# Fitting a minibinder to a helical surface of a Selenomonas ruminantium protein

The surface this binder covers lies mostly along a helix near the C-terminus of a putative phage related protein from Selenomonas ruminantium. It is a strip of hydrophobic side chains bordered by charged ones, with a more polar patch alongside. All the structures here are models, and every statement about binding is a prediction drawn from them, not a measurement.

Target sequence: MQYQNRWHREHRRVNLKPVHDRIRQLRLGLMLHSYIYYKLGKSIISDAKWDDRARELVRLQKKFPSVAKKVRFAKLYQDFDGSTGFHLAGEVDAAMIRKAHFLLAIEKEFSK

Starting binder, 80 residues: METKQERMARKLIRRLAKTGMSKKQLKEVYKLLIEIGENVPLEILPKVLREELKENPGSRALALLGKIFAQYEKEEAAAQ

Folding the sequences together gives this model.
């Protein structure tokens, strides 16, 4: 365990990259699974898992609004309250659509 | 009609099934593939798997996935 000094801790820069990365991950995942559910009629993750991730995103966006504004899809998630992903499903790009089909195909093949 | 993504998934899972891994081990590989795939564009997935292996060098699952995706990438390049 590294030795820490209170004086050095006070001059340490706050690292917000983990918050940035988590917000990005949650936004991409919620969009992806919303597309799979609403556009493809299938599901890879449970509704409970989707809801837990949505709640975490809402909490992070509220706690770190300046970070949330800088992460990809900020406008799409500006009024996101975690209640539904229906609007998210229509906003996926071609790369996310390819990924959704790949992951769903993996799930299908694994279940055989 | 089978899409490119469906063919890729089928080839991947069939190759995994031939590795001699137990059903429990294959389930862990599947979970890992879903987790990484959620957050990573499909086109750079082999690179991400190699980076994850550096952080987890004893992971047979990551090493195997890296090899399978590298082979798929090579086959796709040859088809152009």
């Amino acid at each position: 365990m590294q030795y820490q000094n209170r004086w050095h801790r006070e001059h340490r820069r706050v690292n917000l990259k983990p918050v940035h990365d988590r917000i990005r991950q949650l936004r991409l995942g919620l969009m992806l699974h919303s597309y799979i559910y609403y556009k493809l009629g299938k599901s890879i993750i449970s509704d409970a898992k989707w809801d837990d991730r949505a709640r975490e995103l809402v909490r992070l966006q509220k706690k770190f609004p300046s970070v949330a504004k800088k992460v990809r899809f900020a406008k799409l998630y500006q009024d996101f309250d975690g209640s539904t992903g229906f609007h998210l499903a229509g906003e996926v790009d071609a790369a996310m659509i390819r990924k959704a089909h790949f992951l769903l195909a993996i799930e299908k093949e694994f279940s055989k | 009609m089978e899409t490119k993504q469906e063919r890729m998934a089928r080839k991947l899972i069939r190759r995994l099934a031939k590795t001699g891994m137990s059903k429990k081990q294959l389930k862990e590989v599947y979970k890992l593939l879903i987790e990484i795939g959620e957050n990573v564009p499909l086109e750079i997935l082999p690179k991400v798997l190699r980076e994850e292996l550096k952080e987890n060098p004893g992971s047979r699952a990551l090493a195997l996935l890296g090899k399978i995706f590298a082979q798929y990438e090579k086959e796709e390049a040859a088809a152009q």

The target's strip consists of F102, L103, I106 and F110, with R98 and K99 toward one end and E107 and E109 toward the other. Its Q25, L32, H33 and R53 make up the neighboring patch. The starting binder lays helices 1 and 2 along the strip. The end of helix 2 reaches the patch, and a short loop then leads past target K99 into helix 3.

Each variant carries one change to the binder and is compared with the template, meaning the best design up to that point.

## Helices 1 and 2 along the hydrophobic strip

Y30H changes a tyrosine in binder helix 2 that rests against target I106, E107 and F110 and hydrogen-bonds to E107. The variant ranks better and becomes the template. Histidine keeps the hydrogen bond and the contact with F110 but gives up I106, while binder K27 also leaves F110. A compact polar ring may suit this boundary between hydrophobic and acidic surface, although the contacts alone do not explain the gain.

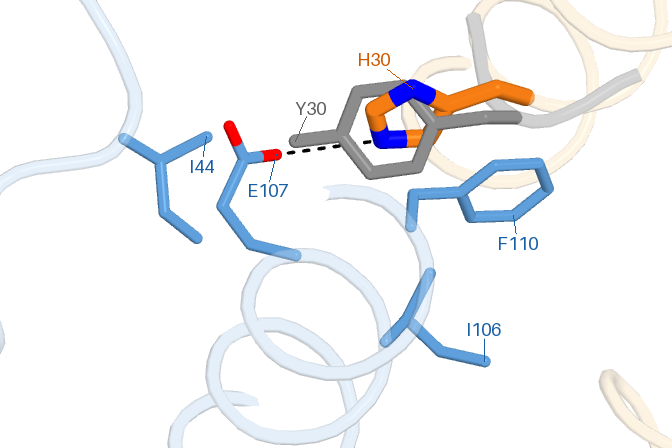
Y30H with target I44, I106, E107 and F110, showing the old side chain in gray, the new one in orange and the target's residues in blue. Here and below, any dashes link polar atoms that lie close in one sampled model; a bond that most other predictions lack is treated as absent in the text.

L12D puts aspartate in helix 1, where leucine lies against the ring of target F102. This change is computed to be highly unfavorable, and the model no longer places the binder with confidence, so there are no new contacts to read. The likely cost is a charge in a hydrophobic setting, where it would shed water without finding a partner. Aspartate is also a poorer helix former than leucine.

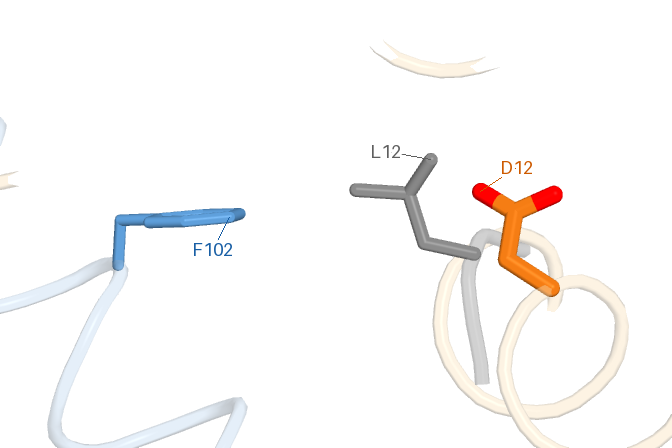
L12D beside target F102, with the variant laid onto the earlier design's pose.

G37W adds an indole ring near the end of helix 2, where glycine just grazes target K99 and L103. The variant ranks lower, and its position on the target is uncertain. Glycine probably lets the binder's backbone approach the target helix more closely than a side chain would allow.

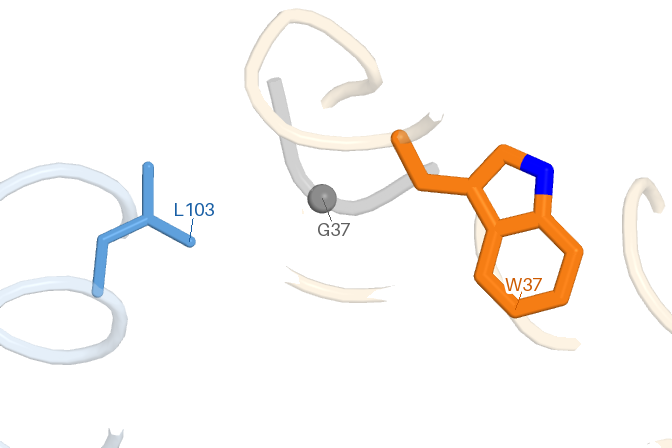
G37W next to target L103.

## The loop and the helices flanking it

P41A replaces the proline in the loop between binder helices 2 and 3, a residue in only glancing contact with target K99. The result is expected to be a much weaker binder, with no dependable arrangement on the target. So small a contact hardly accounts for that. More plausibly, proline's restricted backbone holds the loop in shape and positions the residues on either side.

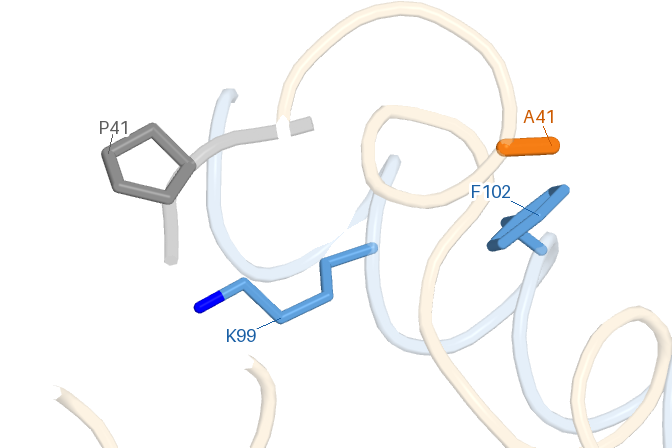
P41A near target K99 and F102, with the variant superimposed on the earlier design's pose.

L33F exchanges a helix 2 leucine, which sits against target I106, for phenylalanine. By the model, this variant is less likely to bind, and no clear binding mode emerges. Both residues are hydrophobic, so the difference is probably shape: a flat, rigid ring may not fit where a branched aliphatic side chain does.

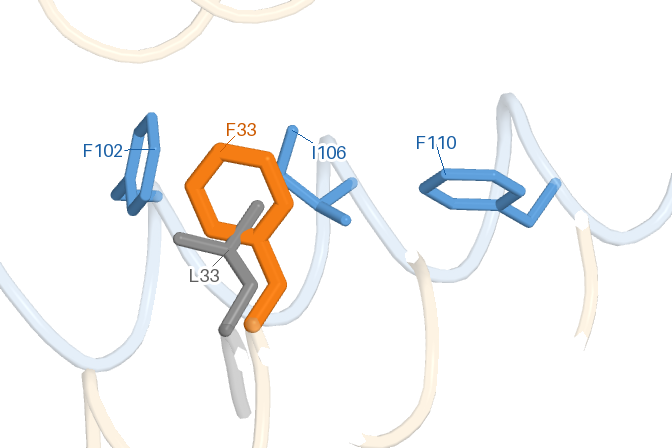
L33F among target F102, I106 and F110.

L33Y tries tyrosine in place of the same leucine beside target I106. It ranks far below the template and cannot be placed reliably. Tyrosine presumably shares phenylalanine's problem of shape and adds a hydroxyl, which needs a hydrogen-bond partner that hydrophobic surroundings may not supply.

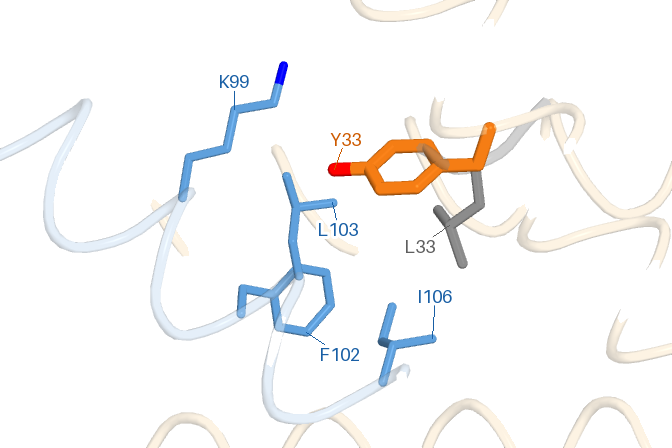
L33Y with target K99, F102, L103 and I106.

E43Y alters a glutamate near the start of helix 3 that forms a salt bridge with target R98. The change is computed to be unfavorable, leaving the geometry of the complex in doubt. Tyrosine can stack against arginine, but it removes a negative charge from beside a basic part of the target, and that may be the greater effect.

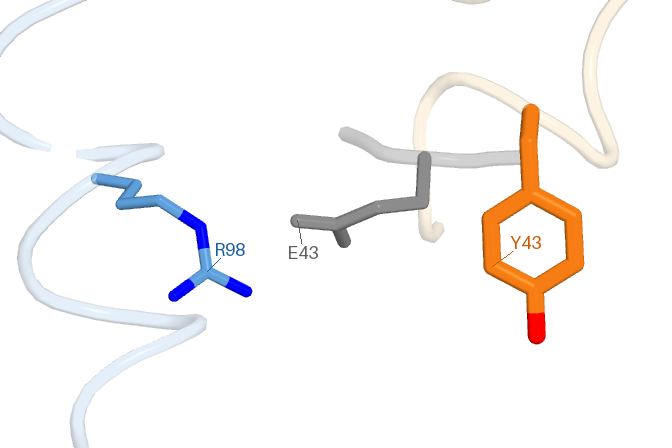
E43Y near target R98, with the variant overlaid on the earlier design's pose.

L33W brings the largest aromatic side chain to the helix 2 leucine that meets target I106. The variant ranks much worse, and the model finds no convincing placement for it. Three different rings have now lost to leucine, which suggests that the space here is too confined for them.

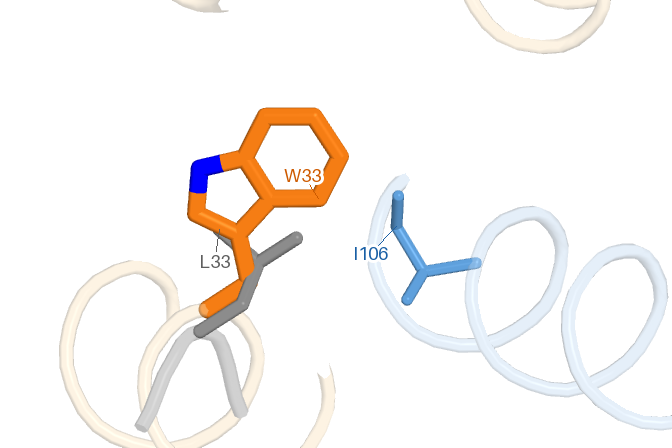
L33W by target I106, with the variant set onto the earlier design's pose.

L42M swaps the leucine at the start of helix 3, which leans on target F102, for methionine. This is expected to be a weaker binder, and its docking is unresolved. Methionine is similar in size and still hydrophobic, but it is unbranched and more flexible. It may cover the phenyl ring less snugly and lose more freedom when held in place.

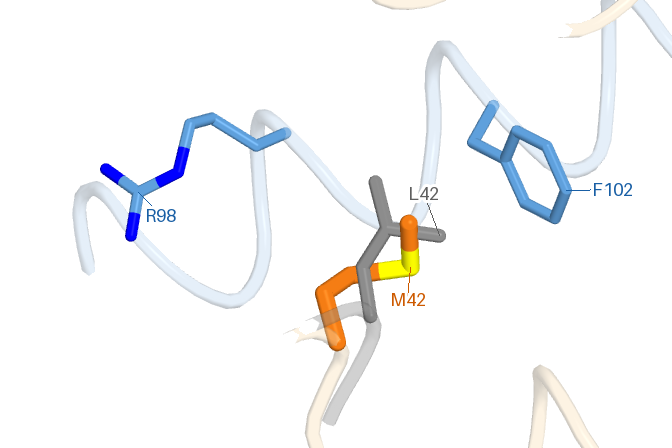
L42M alongside target R98 and F102.

## The rim around target E109 and F110

R10H changes a helix 1 arginine that only brushes target E109. The variant ranks lower than the template. Histidine does settle against E109, and binder N39 gains a hydrogen bond to target Q25, but binder Q5 leaves target H101 and binder L12 leaves target F102. Those losses, along with the removal of a positive charge near a glutamate, may outweigh the new contacts.

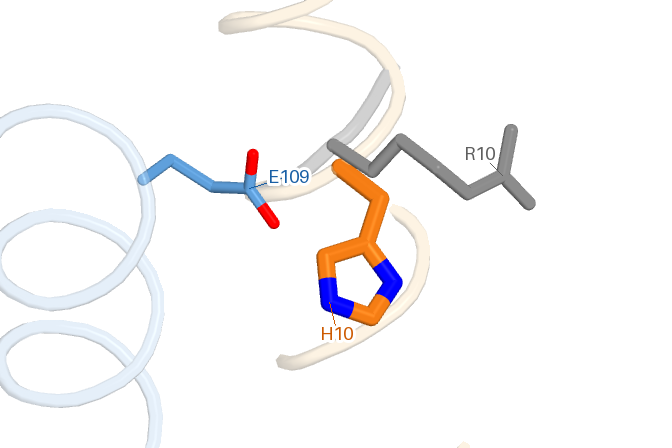
R10H next to target E109.

L26K places lysine in helix 2, where leucine is scarcely in contact with target F110. The change is computed to be favorable and joins Y30H in the template. Lysine now lies against F110. Its long hydrocarbon stem can cover an aromatic ring while its charged tip stays in water, which probably suits the edge of an interface.

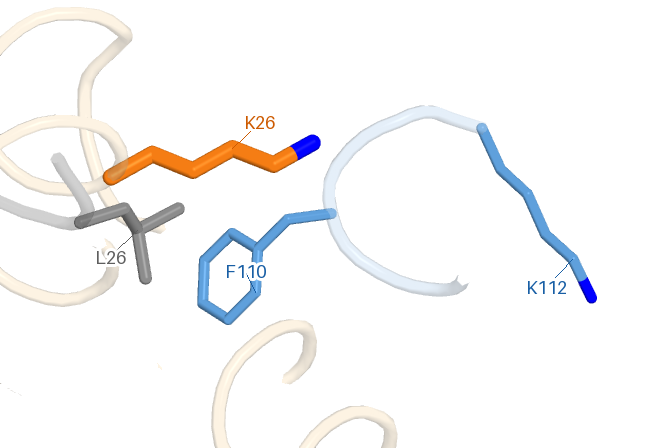
L26K with target F110 and K112.

## The polar patch and the surroundings of target R98 and K99

E38Q removes the charge from a well-connected glutamate at the end of helix 2. That residue rests on and hydrogen-bonds to target H33, forms a salt bridge with target R53, and makes a backbone hydrogen bond to target K99. The variant ranks about level with the template and is not kept. Glutamine hydrogen-bonds to both H33 and R53 and preserves the backbone link to K99, so a neutral polar group appears to serve as well as the acid.

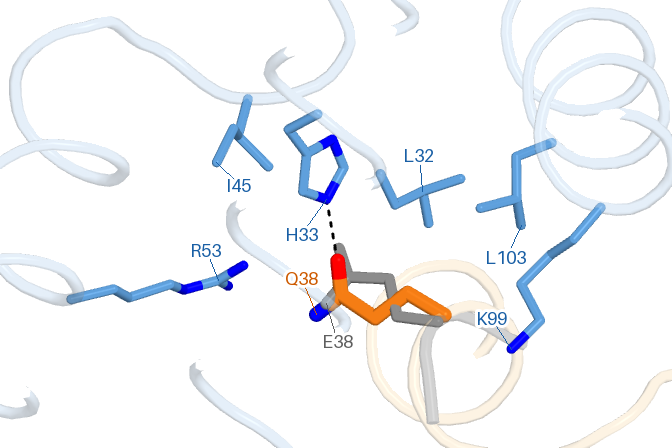
E38Q amid target L32, H33, I45, R53, K99 and L103.

E43D shortens the helix 3 glutamate that pairs with target R98 by one carbon. The computed effect is essentially neutral, and the template keeps its glutamate. Aspartate makes no persistent contact with the target, so the salt bridge itself seems dispensable. Since tyrosine fared worse, what counts here may be the negative charge, even without a fixed partner.

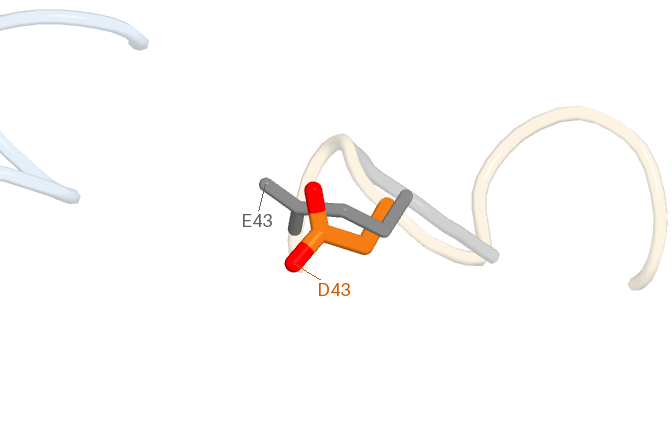
E43D, with the old binder laid onto the new pose and no target residue close enough to be drawn.

G37N introduces a modest polar side chain at the glycine that skims target K99 and L103. By the model, this variant is far less likely to bind, and it has no well-defined position on the target. Asparagine is much smaller than tryptophan yet costs more, so bulk cannot be the whole explanation. Either side chain may obstruct the close approach, with asparagine also pressing a polar amide against hydrophobic surface.

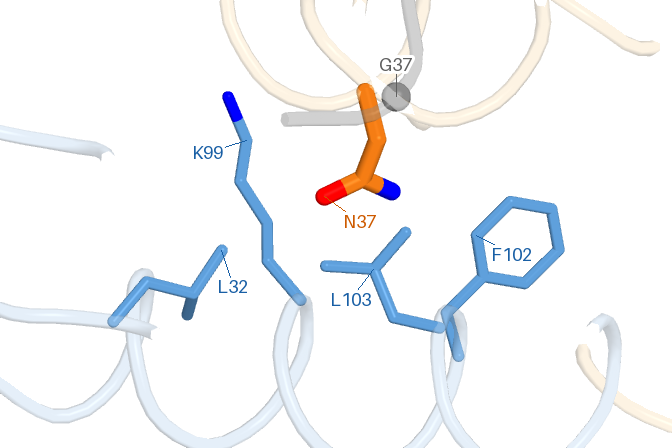
G37N with target L32, K99, F102 and L103.

E38K reverses the charge of the glutamate that engages target H33, R53 and K99. The variant ranks far worse, and the model cannot settle on a complex. Lysine would bring a positive charge toward R53 and K99, making repulsion the likely cause. A site can tolerate the loss of a charge and still reject its opposite.

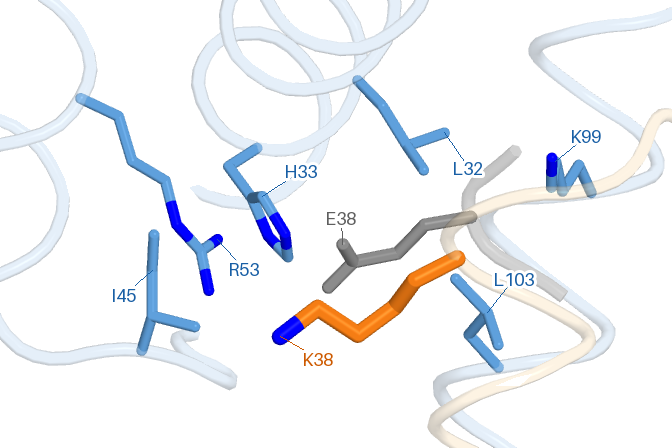
E38K facing target L32, H33, I45, R53, K99 and L103.

E38S trims that same glutamate, the partner of target H33, R53 and K99, down to serine. Its ranking is about unchanged, so the template stays as it is. Serine retains a hydrogen bond to H33 but loses the links to R53 and K99. Glutamate, glutamine and serine all share the H33 bond, which suggests that a polar residue without positive charge is enough.

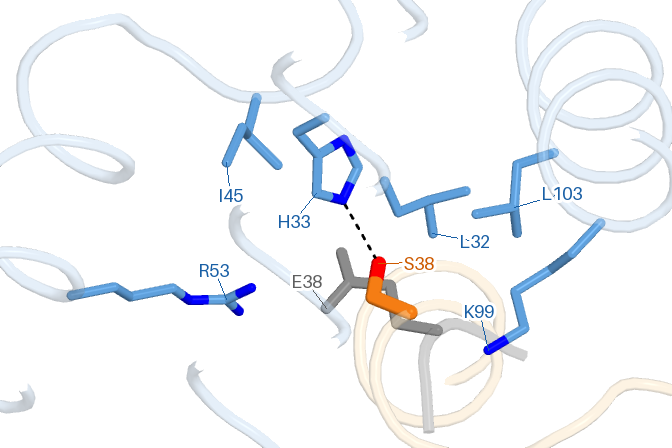
E38S surrounded by target L32, H33, I45, R53, K99 and L103.

V40R puts arginine in the binder's loop, at a valine that makes a backbone hydrogen bond to target K99. The variant is expected to be a much stronger binder and becomes the template, carrying Y30H + L26K + V40R.

Arginine keeps the backbone bond and adds no target contact of its own, but the binder shifts on the target. Binder E38 now rests on target L103 and binder L64, in helix 4, on target E109, while binder K4 comes near the like-charged target K17. In helix 1, Q5 lets go of target R98 and F102, and M8 also leaves F102. The benefit seems to be indirect, perhaps through a change in how the loop sets the helices against the target. The local contacts do not show why arginine has this effect.

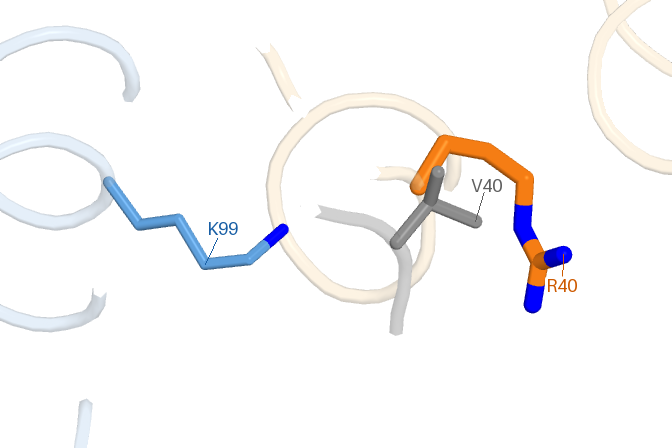
V40R beside target K99.

E43Q converts the helix 3 glutamate, which has no lasting target contact in this template, to its amide. The change is computed to be strongly unfavorable, and the binder's placement becomes unreliable. No lost contact explains this, but it fits the pattern at this position: aspartate is tolerated, whereas uncharged tyrosine and glutamine are not. The acid may offer longer-range attraction to target R98 and K99, or stabilize the start of the binder's own helix.

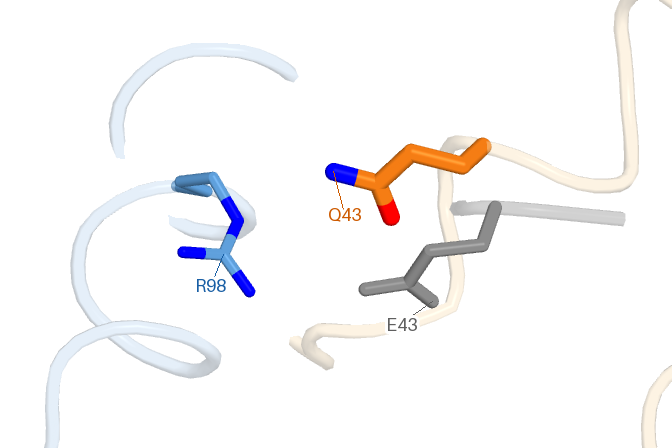
E43Q near target R98, with the variant placed onto the earlier design's pose.

## Helix 2 against target I106 and F110

L33Y is tried in the shifted template, where the leucine contacts both target I106 and F110. Once again it ranks far lower, with no trustworthy model of the complex. The shift has apparently opened no room for a ring and its hydroxyl.

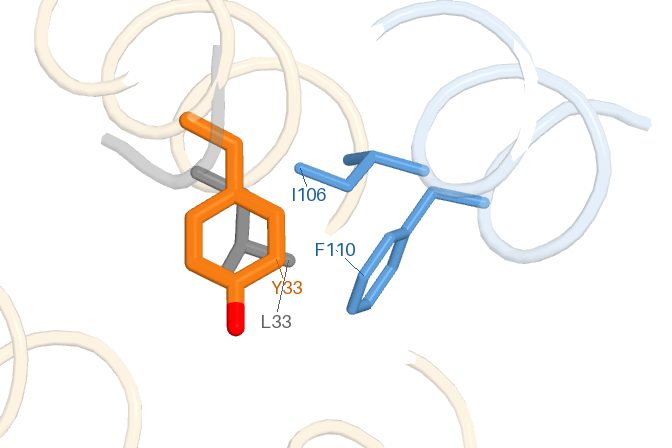
L33Y with target I106 and F110.

## The resulting interface

The best design is Y30H + L26K + V40R, which ranks far above the starting binder and has a confidently predicted interface.

Final sequence: METKQERMARKLIRRLAKTGMSKKQKKEVHKLLIEIGENRPLEILPKVLREELKENPGSRALALLGKIFAQYEKEEAAAQ

Helix 2, the loop and helix 3 still meet the target, but helix 1 now contributes little and helix 4 covers much of the target helix. Binder L64 lies on target E109 and F110, and binder I68 on target F102, A105, I106 and E109. Binder F69 meets target F102, and binder Y72 spans target R98, H101 and F102. At the rim, binder K67 forms a salt bridge with target E109, despite the nearby target K112, and binder E75 forms one with target K108. No variant tests these helix 4 positions.

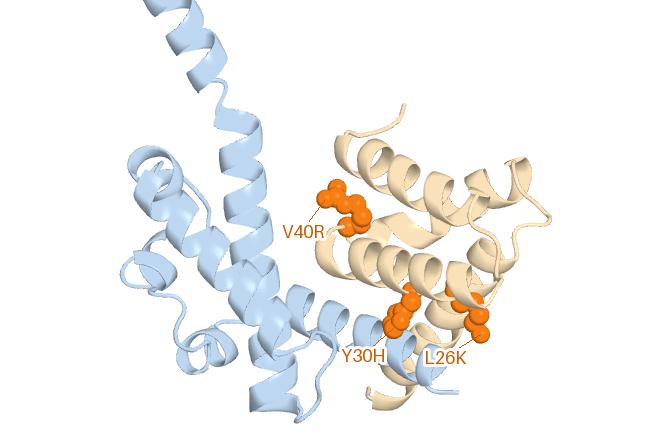
The whole final complex, with the target in pale blue, the binder in pale orange and the side chains that differ from the start as orange spheres.

## What this target wants from a binder

The predictions favor close hydrophobic cover of target F102, L103, I106 and F110, supplied by binder L33, I34, L42, L45 and the face of helix 4. Leucine is preferred over aromatic rings at binder position 33, over methionine at 42 and, at least in the earlier pose, over aspartate at 12. Toward the F110 end, the model favors histidine at binder position 30, hydrogen-bonded to target E107, and lysine at 26, although that lysine is not among the final contacts.

Around target K99, the predictions favor a close backbone approach, with glycine at binder position 37, arginine at 40 and proline at 41. Position 38 accepts glutamate, glutamine or serine as a partner for target H33, while position 43 appears to need an acid even without a steady salt bridge. The changes they weigh against most heavily are asparagine at 37, alanine at 41, lysine at 38, glutamine at 43, and a charge or an oversized ring against the hydrophobic strip.